A glutamine in a loop near the target's N-terminus lay at the centre of this site, surrounded by the heavy chain of the starting antibody Fv. The target was a LIM zinc-binding domain-containing protein from Prolixibacteraceae, possibly just one domain of it. Every structure and binding outcome described here was computed, not measured.

Target sequence: MNSMDKDWRLQGQEKYLFGKKLIHKNYFDRTNQSDHDHCEFCNEKFSDSDIGCLLAGFATIDNYHWICEKCFDDFKSEFEWAIE

Starting Fv: VH: DVQLQESGPSLVKPSQTLSLTCSVTGDLKLIKYLSWIRKFPGNRLEYMGYVHLDGNTFYNPSLKSRISITRDTSKNQYYLDLNSVTTEDTATYYCANIFLGYWGQGTLVTVSA VL: DIVLTQSPATLSVTPGNSVSLSCRASQSVKRFLHWYQQKSHESPRLLIKFAKTLESGIPSRFSGSGSGTDFTLSINSVETEDFGMYFCQQAFSDPDTFGGGTKLEIK

Residues are numbered sequentially along each chain, not by an antibody scheme, and binder residues are marked heavy or light. The glutamine was target Q11, followed by a helix bearing Q13, E14, K15 and Y16. The starting design served as the first lead.

## Trial 1: light A91I

Binding by the light A91I variant was predicted to trail that of the current lead. In CDR-L3, light A91 had only grazed target G12 and K15, and with isoleucine the complex could not be modelled reliably. A bulkier, branched side chain may not have fitted so near the target backbone.

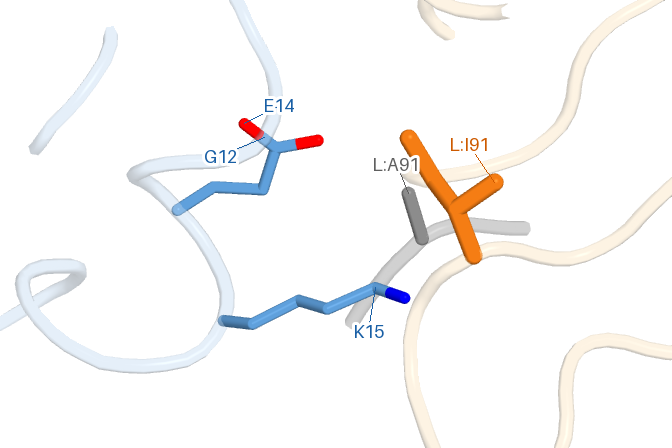
Light A91I near target G12, E14 and K15, with the old side chain gray, the new one orange and target residues blue. In every panel, a dashed line is a polar contact in that particular model; the discussion ignores those that don't recur across predictions.

## Trial 2: heavy L30K

Relative to the current lead, heavy L30K strengthened the predicted association with the target, and it was kept. Both residues at this CDR-H1 position rested against target W8 and hydrogen-bonded to Q11 through their backbone. Lysine's long aliphatic stem can cover a tryptophan much as leucine does, but the unchanged contacts did not explain the gain.

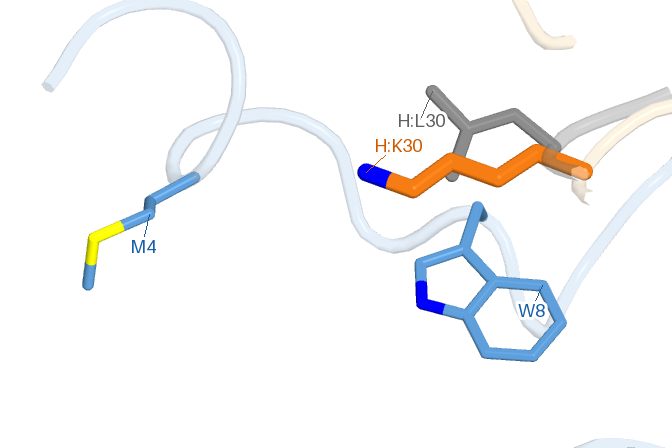
Heavy L30K beside target M4 and W8.

## Trial 3: heavy F99L/L100V, light A91S

Under heavy F99L/L100V and light A91S, the computed affinity moved upward, and all three edits entered the current lead. In CDR-H3, heavy L99 kept the phenylalanine's contacts with target Q11 and G12 but let go of L10. Heavy V100 stayed against target W8 and Q11 and traded a backbone hydrogen bond to K6 for packing. Light S91, like the alanine, only brushed target G12 and K15.

Elsewhere, heavy Y47 gained a hydrogen bond to target Q13, while heavy N97 lost its bond to Q11. Smaller CDR-H3 side chains may have seated the loop better, though no single edit could be credited.

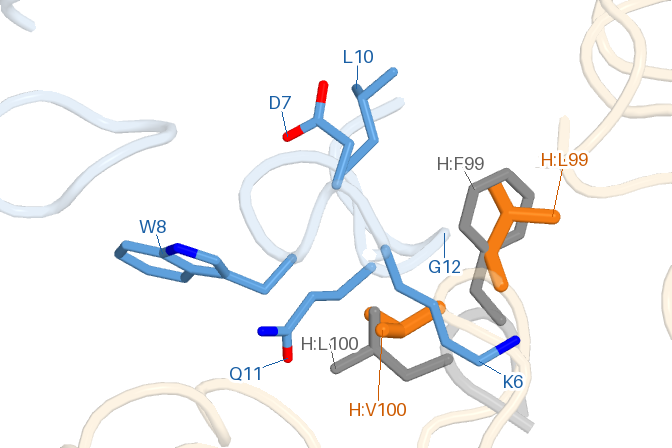
Heavy L100V and F99L against target K6, W8, L10, Q11 and G12.

## Trial 4: heavy K30L/V100L, light S91A

Heavy K30L/V100L with light S91A was predicted to impair binding severely. These reversions altered two residues lying against target W8 and one near G12, and no dependable pose emerged. The variant amounted to the starting design plus heavy F99L, so that edit alone did not appear to account for the progress.

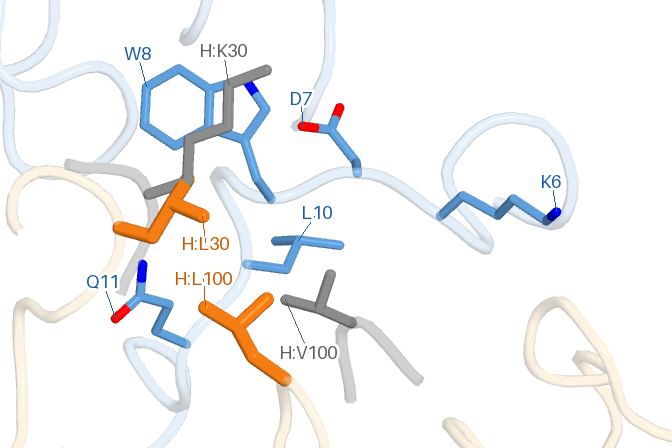
Heavy V100L and K30L near target K6, W8, L10 and Q11.

## Trial 5: heavy I31R/Y50I, light S56N

With heavy I31R/Y50I and light S56N, the binder was expected to bind the target far less readily. Previously, heavy I31 had skimmed target Q11, heavy Y50 had leaned on Q13, and light S56 had hydrogen-bonded to the S3 backbone. The variant's placement was too uncertain to show new contacts. Removing the ring beside target Q13 was one plausible cost, inseparable from the other edits.

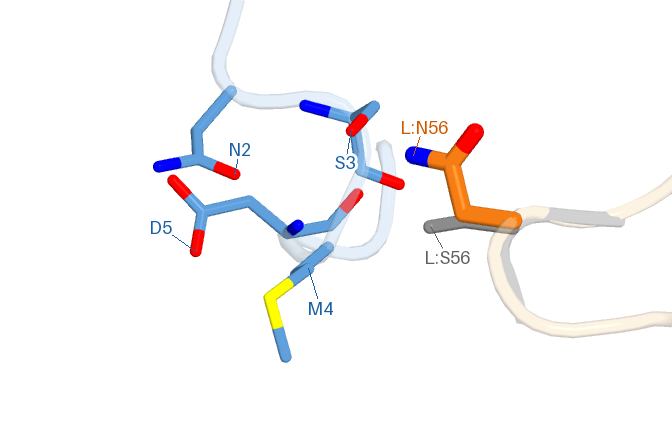
Light S56N, laid onto the earlier design's pose, near target N2, S3, M4 and D5.

## Trial 6: heavy Y102R, light F32E/E55D

Within the binder, heavy Y102R and light F32E/E55D greatly decreased the predicted affinity. Heavy Y102 had lain against target K6, light E55 had formed a salt bridge with that lysine, and light F32 had nestled among target K15, F18 and F79. No reliable complex was obtained. Arginine may have repelled target K6, the shorter aspartate may have fallen short of it, and glutamate was probably a poor partner for the phenylalanines.

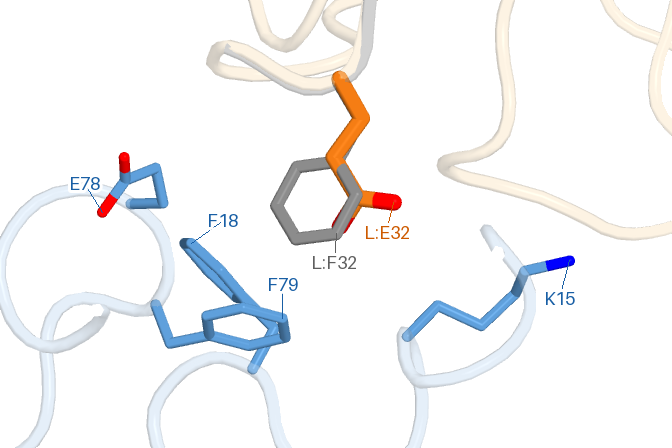
Light F32E, laid onto the earlier design's pose, among target K15, F18, E78 and F79.

## Trial 7: heavy Y33A/L53Y, light F92Y

Modelled binding by the variant carrying heavy Y33A/L53Y and light F92Y fell far behind that of the current lead. Heavy A33 retained the backbone hydrogen bond to target Q11 but lost the tyrosine's packing with Q13. Heavy Y53 made only glancing contact with target H38 and N43, and light Y92 no longer held F18. Heavy K32 also lost its salt bridge to target E14. New hydrogen bonds elsewhere apparently did not make up for these losses.

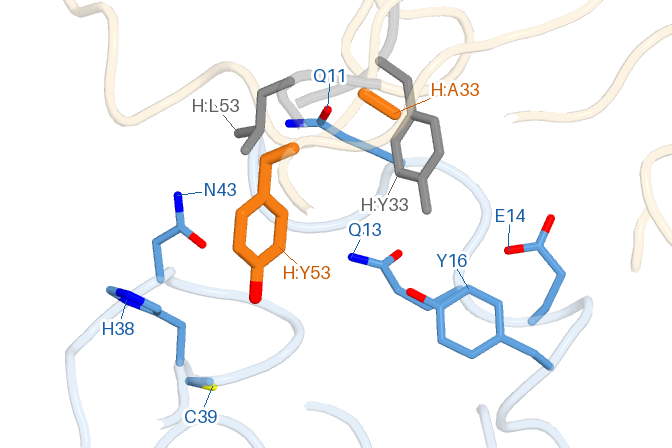
Heavy Y33A and L53Y with target Q11, Q13, Y16, H38 and N43.

## Trial 8: heavy Y33P/I98E, light K30R

Relative to the current lead, heavy Y33P/I98E with light K30R sharply weakened the computed association. The binder adopted a different pose, with heavy P33 against target Y16 instead of Q11 and Q13. Heavy E98, replacing an isoleucine at the fringe of target Q11 and Q13, paired with K15, and light R30 left target F18 to pair with E80. Proline lacks a backbone NH and restricts loop shape, which may have disrupted the grip on target Q11 despite the new salt bridges.

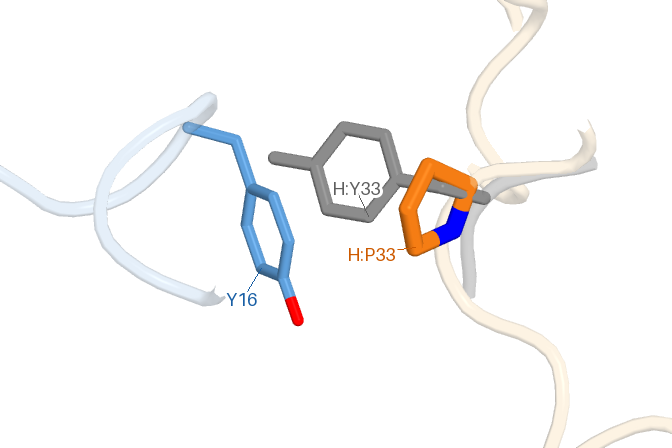
Heavy Y33P beside target Y16, with the old binder laid onto the new pose.

## Trial 9: heavy Y33K

Under heavy Y33K, the predicted affinity dropped steeply. The lysine kept the backbone hydrogen bond to target Q11 and lay along that residue, but it gave up Q13 and brought a positive charge close to K15. Neighbouring heavy K32 lost its links to target E14 and the F41 backbone. This single edit showed that the side chain mattered here, probably through both the loss of the ring and charge repulsion.

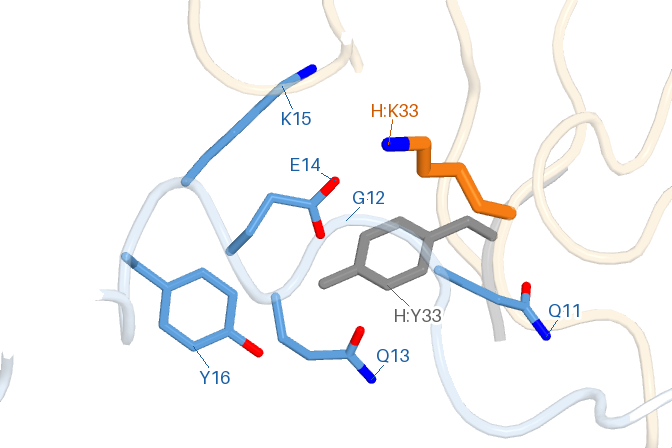
Heavy Y33K beside target Q11, Q13, E14 and K15.

## Trial 10: light F32L

Light F32L was predicted to impair binding. In CDR-L1, the leucine still met target K15 and F18 but no longer reached F79. Light F50 picked up target F79 while losing L10, and light R31 gained a salt bridge to E80. Even so, leucine seemed an incomplete substitute for a flat ring on this aromatic patch.

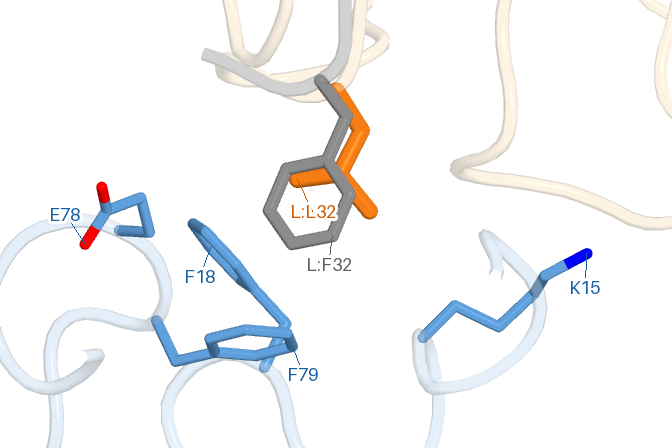
Light F32L among target K15, F18, E78 and F79.

## Trial 11: heavy I31V/Y33F, light F32L

Given heavy I31V/Y33F and light F32L, the binder was expected to bind less readily. Heavy V31 lost the isoleucine's faint contact with target Q11, and light L32 made no persistent contact. Heavy F33 spread across target Q13, E14 and Y16 but lacked the backbone hydrogen bond to Q11. Since light F32L had already been unfavourable alone, this trial could not settle the value of the tyrosine hydroxyl.

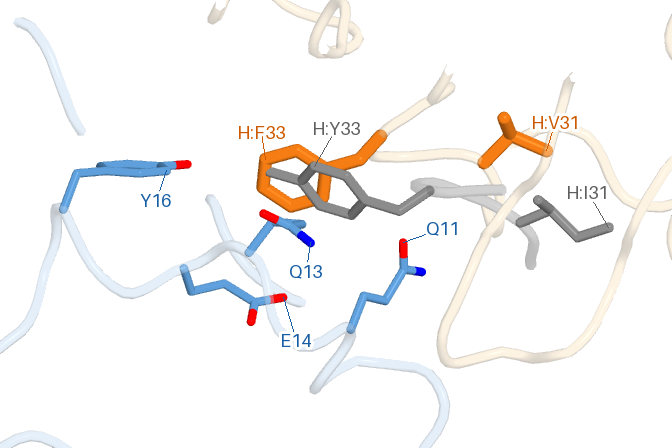
Heavy Y33F and I31V near target Q11, Q13, E14 and Y16.

## Trial 12: heavy Y33G/L53I, light D96W

Together, heavy Y33G/L53I and light D96W decreased the modelled affinity by a wide margin, leaving no trustworthy pose. Light D96 had hydrogen-bonded to target Q13 and formed a salt bridge with K15, a role that bulky, neutral tryptophan could hardly fill. Glycine removed the heavy Y33 ring from target Q13, whereas heavy L53 had been only marginally in contact with N43. Either of the first two losses might have been enough.

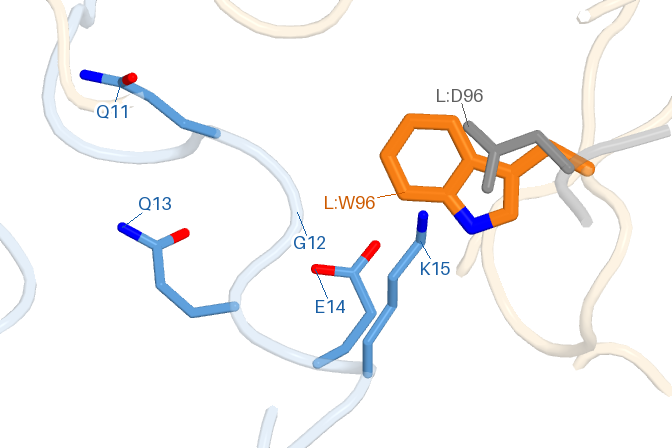
Light D96W near target Q11, Q13, E14 and K15.

## Trial 13: heavy K32F, light E55W/S56T

Predicted binding by the variant with heavy K32F and light E55W/S56T surpassed that of the current lead, which it replaced. Heavy K32 had bonded to the backbone of target R9, E40 and F41 and paired with E14. Phenylalanine instead settled among target W8, Q11, F41, C42 and N43, keeping the backbone hydrogen bond to Q11. In CDR-L2, light W55 exchanged a salt bridge with target K6 for packing, and light T56 grazed K6 instead of bonding to the S3 backbone.

The pose shifted. Heavy Y33 left target Q13 and hydrogen-bonded to Y16, heavy L53 closed against N43, and heavy N97 regained Q11. Burying aromatic surface may have outweighed the lost polar contacts, although the edits were not tested separately.

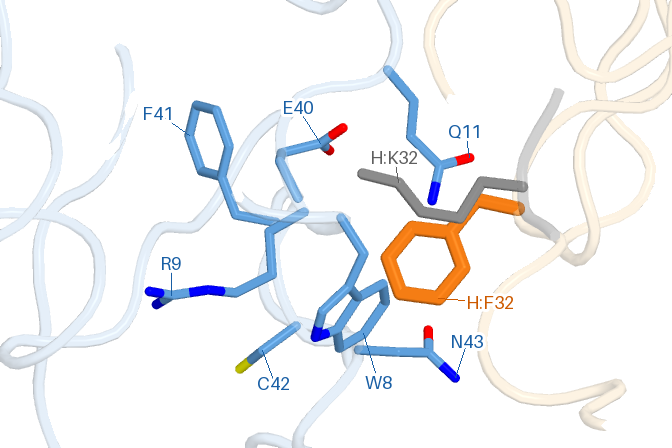
Heavy K32F among target W8, Q11, E40, F41, C42 and N43.

## Trial 14: light S91A

Relative to the current lead, light S91A greatly weakened the predicted association. In the shifted pose, the serine had hydrogen-bonded to target E14, whereas alanine merely skirted G12 and K15. Heavy Y33 returned from target Y16 to its earlier contacts with Q11 and Q13. The small hydroxyl therefore seemed to help hold the new arrangement.

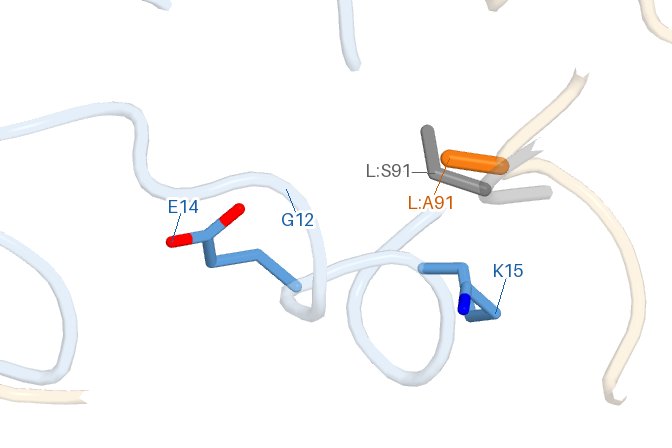
Light S91A near target G12, E14 and K15.

## Trial 15: light F32L

Under light F32L, now made in the newer lead, the computed affinity fell a long way. Leucine touched target E14 and F18 just as phenylalanine had, so the local contacts offered no explanation. However, light R31 swung from target D5 toward S77, E78 and E80, and light K49 lost its bond to the L10 backbone. The ring may have helped position its neighbours.

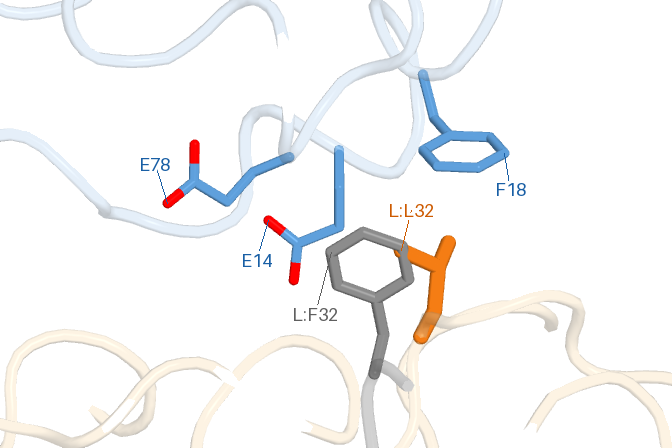
Light F32L beside target E14, F18 and E78.

## Trial 16: light T56A

Light T56A was predicted to impair binding heavily. Threonine had made only a slight contact with target K6, and alanine made no lasting one, a difference too small to explain the result. Light T53 also lost target K6, light R31 lost D5 and heavy L53 lost N43, hinting at an indirect effect on how the Fv sat.

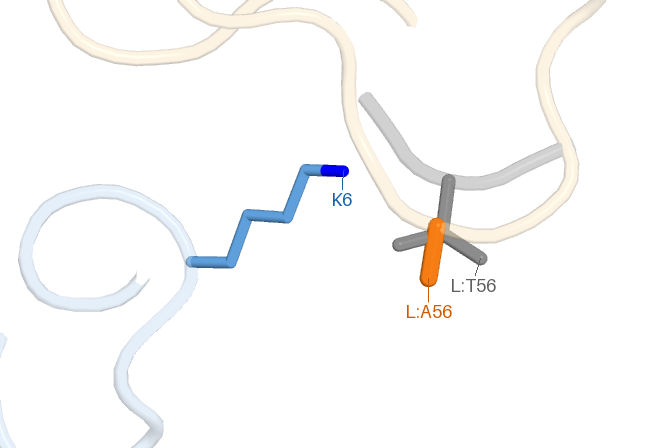
Light T56A near target K6.

## The resulting design

The best design was that of trial 13, carrying heavy L30K/K32F/F99L/L100V and light E55W/S56T/A91S. Its interface was modelled with confidence, and its predicted binding was far better than that of the start.

Final Fv: VH: DVQLQESGPSLVKPSQTLSLTCSVTGDLKKIFYLSWIRKFPGNRLEYMGYVHLDGNTFYNPSLKSRISITRDTSKNQYYLDLNSVTTEDTATYYCANILVGYWGQGTLVTVSA VL: DIVLTQSPATLSVTPGNSVSLSCRASQSVKRFLHWYQQKSHESPRLLIKFAKTLWTGIPSRFSGSGSGTDFTLSINSVETEDFGMYFCQQSFSDPDTFGGGTKLEIK

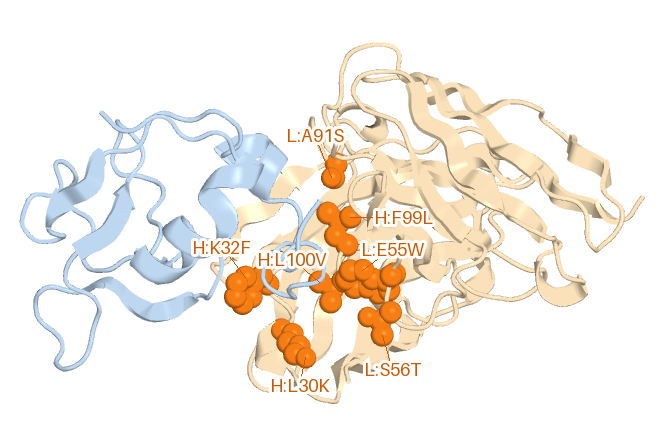
The whole final complex, with the target pale blue, the binder pale orange and side chains that differ from the start as orange spheres.

## What the predictions favoured

The predictions favoured enclosing target Q11, with hydrogen bonds from heavy N97 and the backbone of heavy 30 and 32, and compact aliphatic residues at heavy 99 and 100. They preferred lysine at heavy 30, beside target W8, and tyrosine at heavy 33, reaching Y16. Phenylalanine at heavy 32, between target W8 and F41, and tryptophan at light 55, against K6, were supported only jointly with light T56.

On the light chain, single edits supported phenylalanine at 32 against target F18, a small hydroxyl at 91 for E14, and threonine over alanine at 56. The best model also retained light F92 on target F18, light D96 paired with K15, and light R31 paired with D5.

The edits to avoid were lysine at heavy 33, leucine at light 32, isoleucine or alanine at light 91, and alanine at light 56. Every variant that replaced heavy Y33 or light F32 was predicted to bind worse, even when it gained salt bridges elsewhere.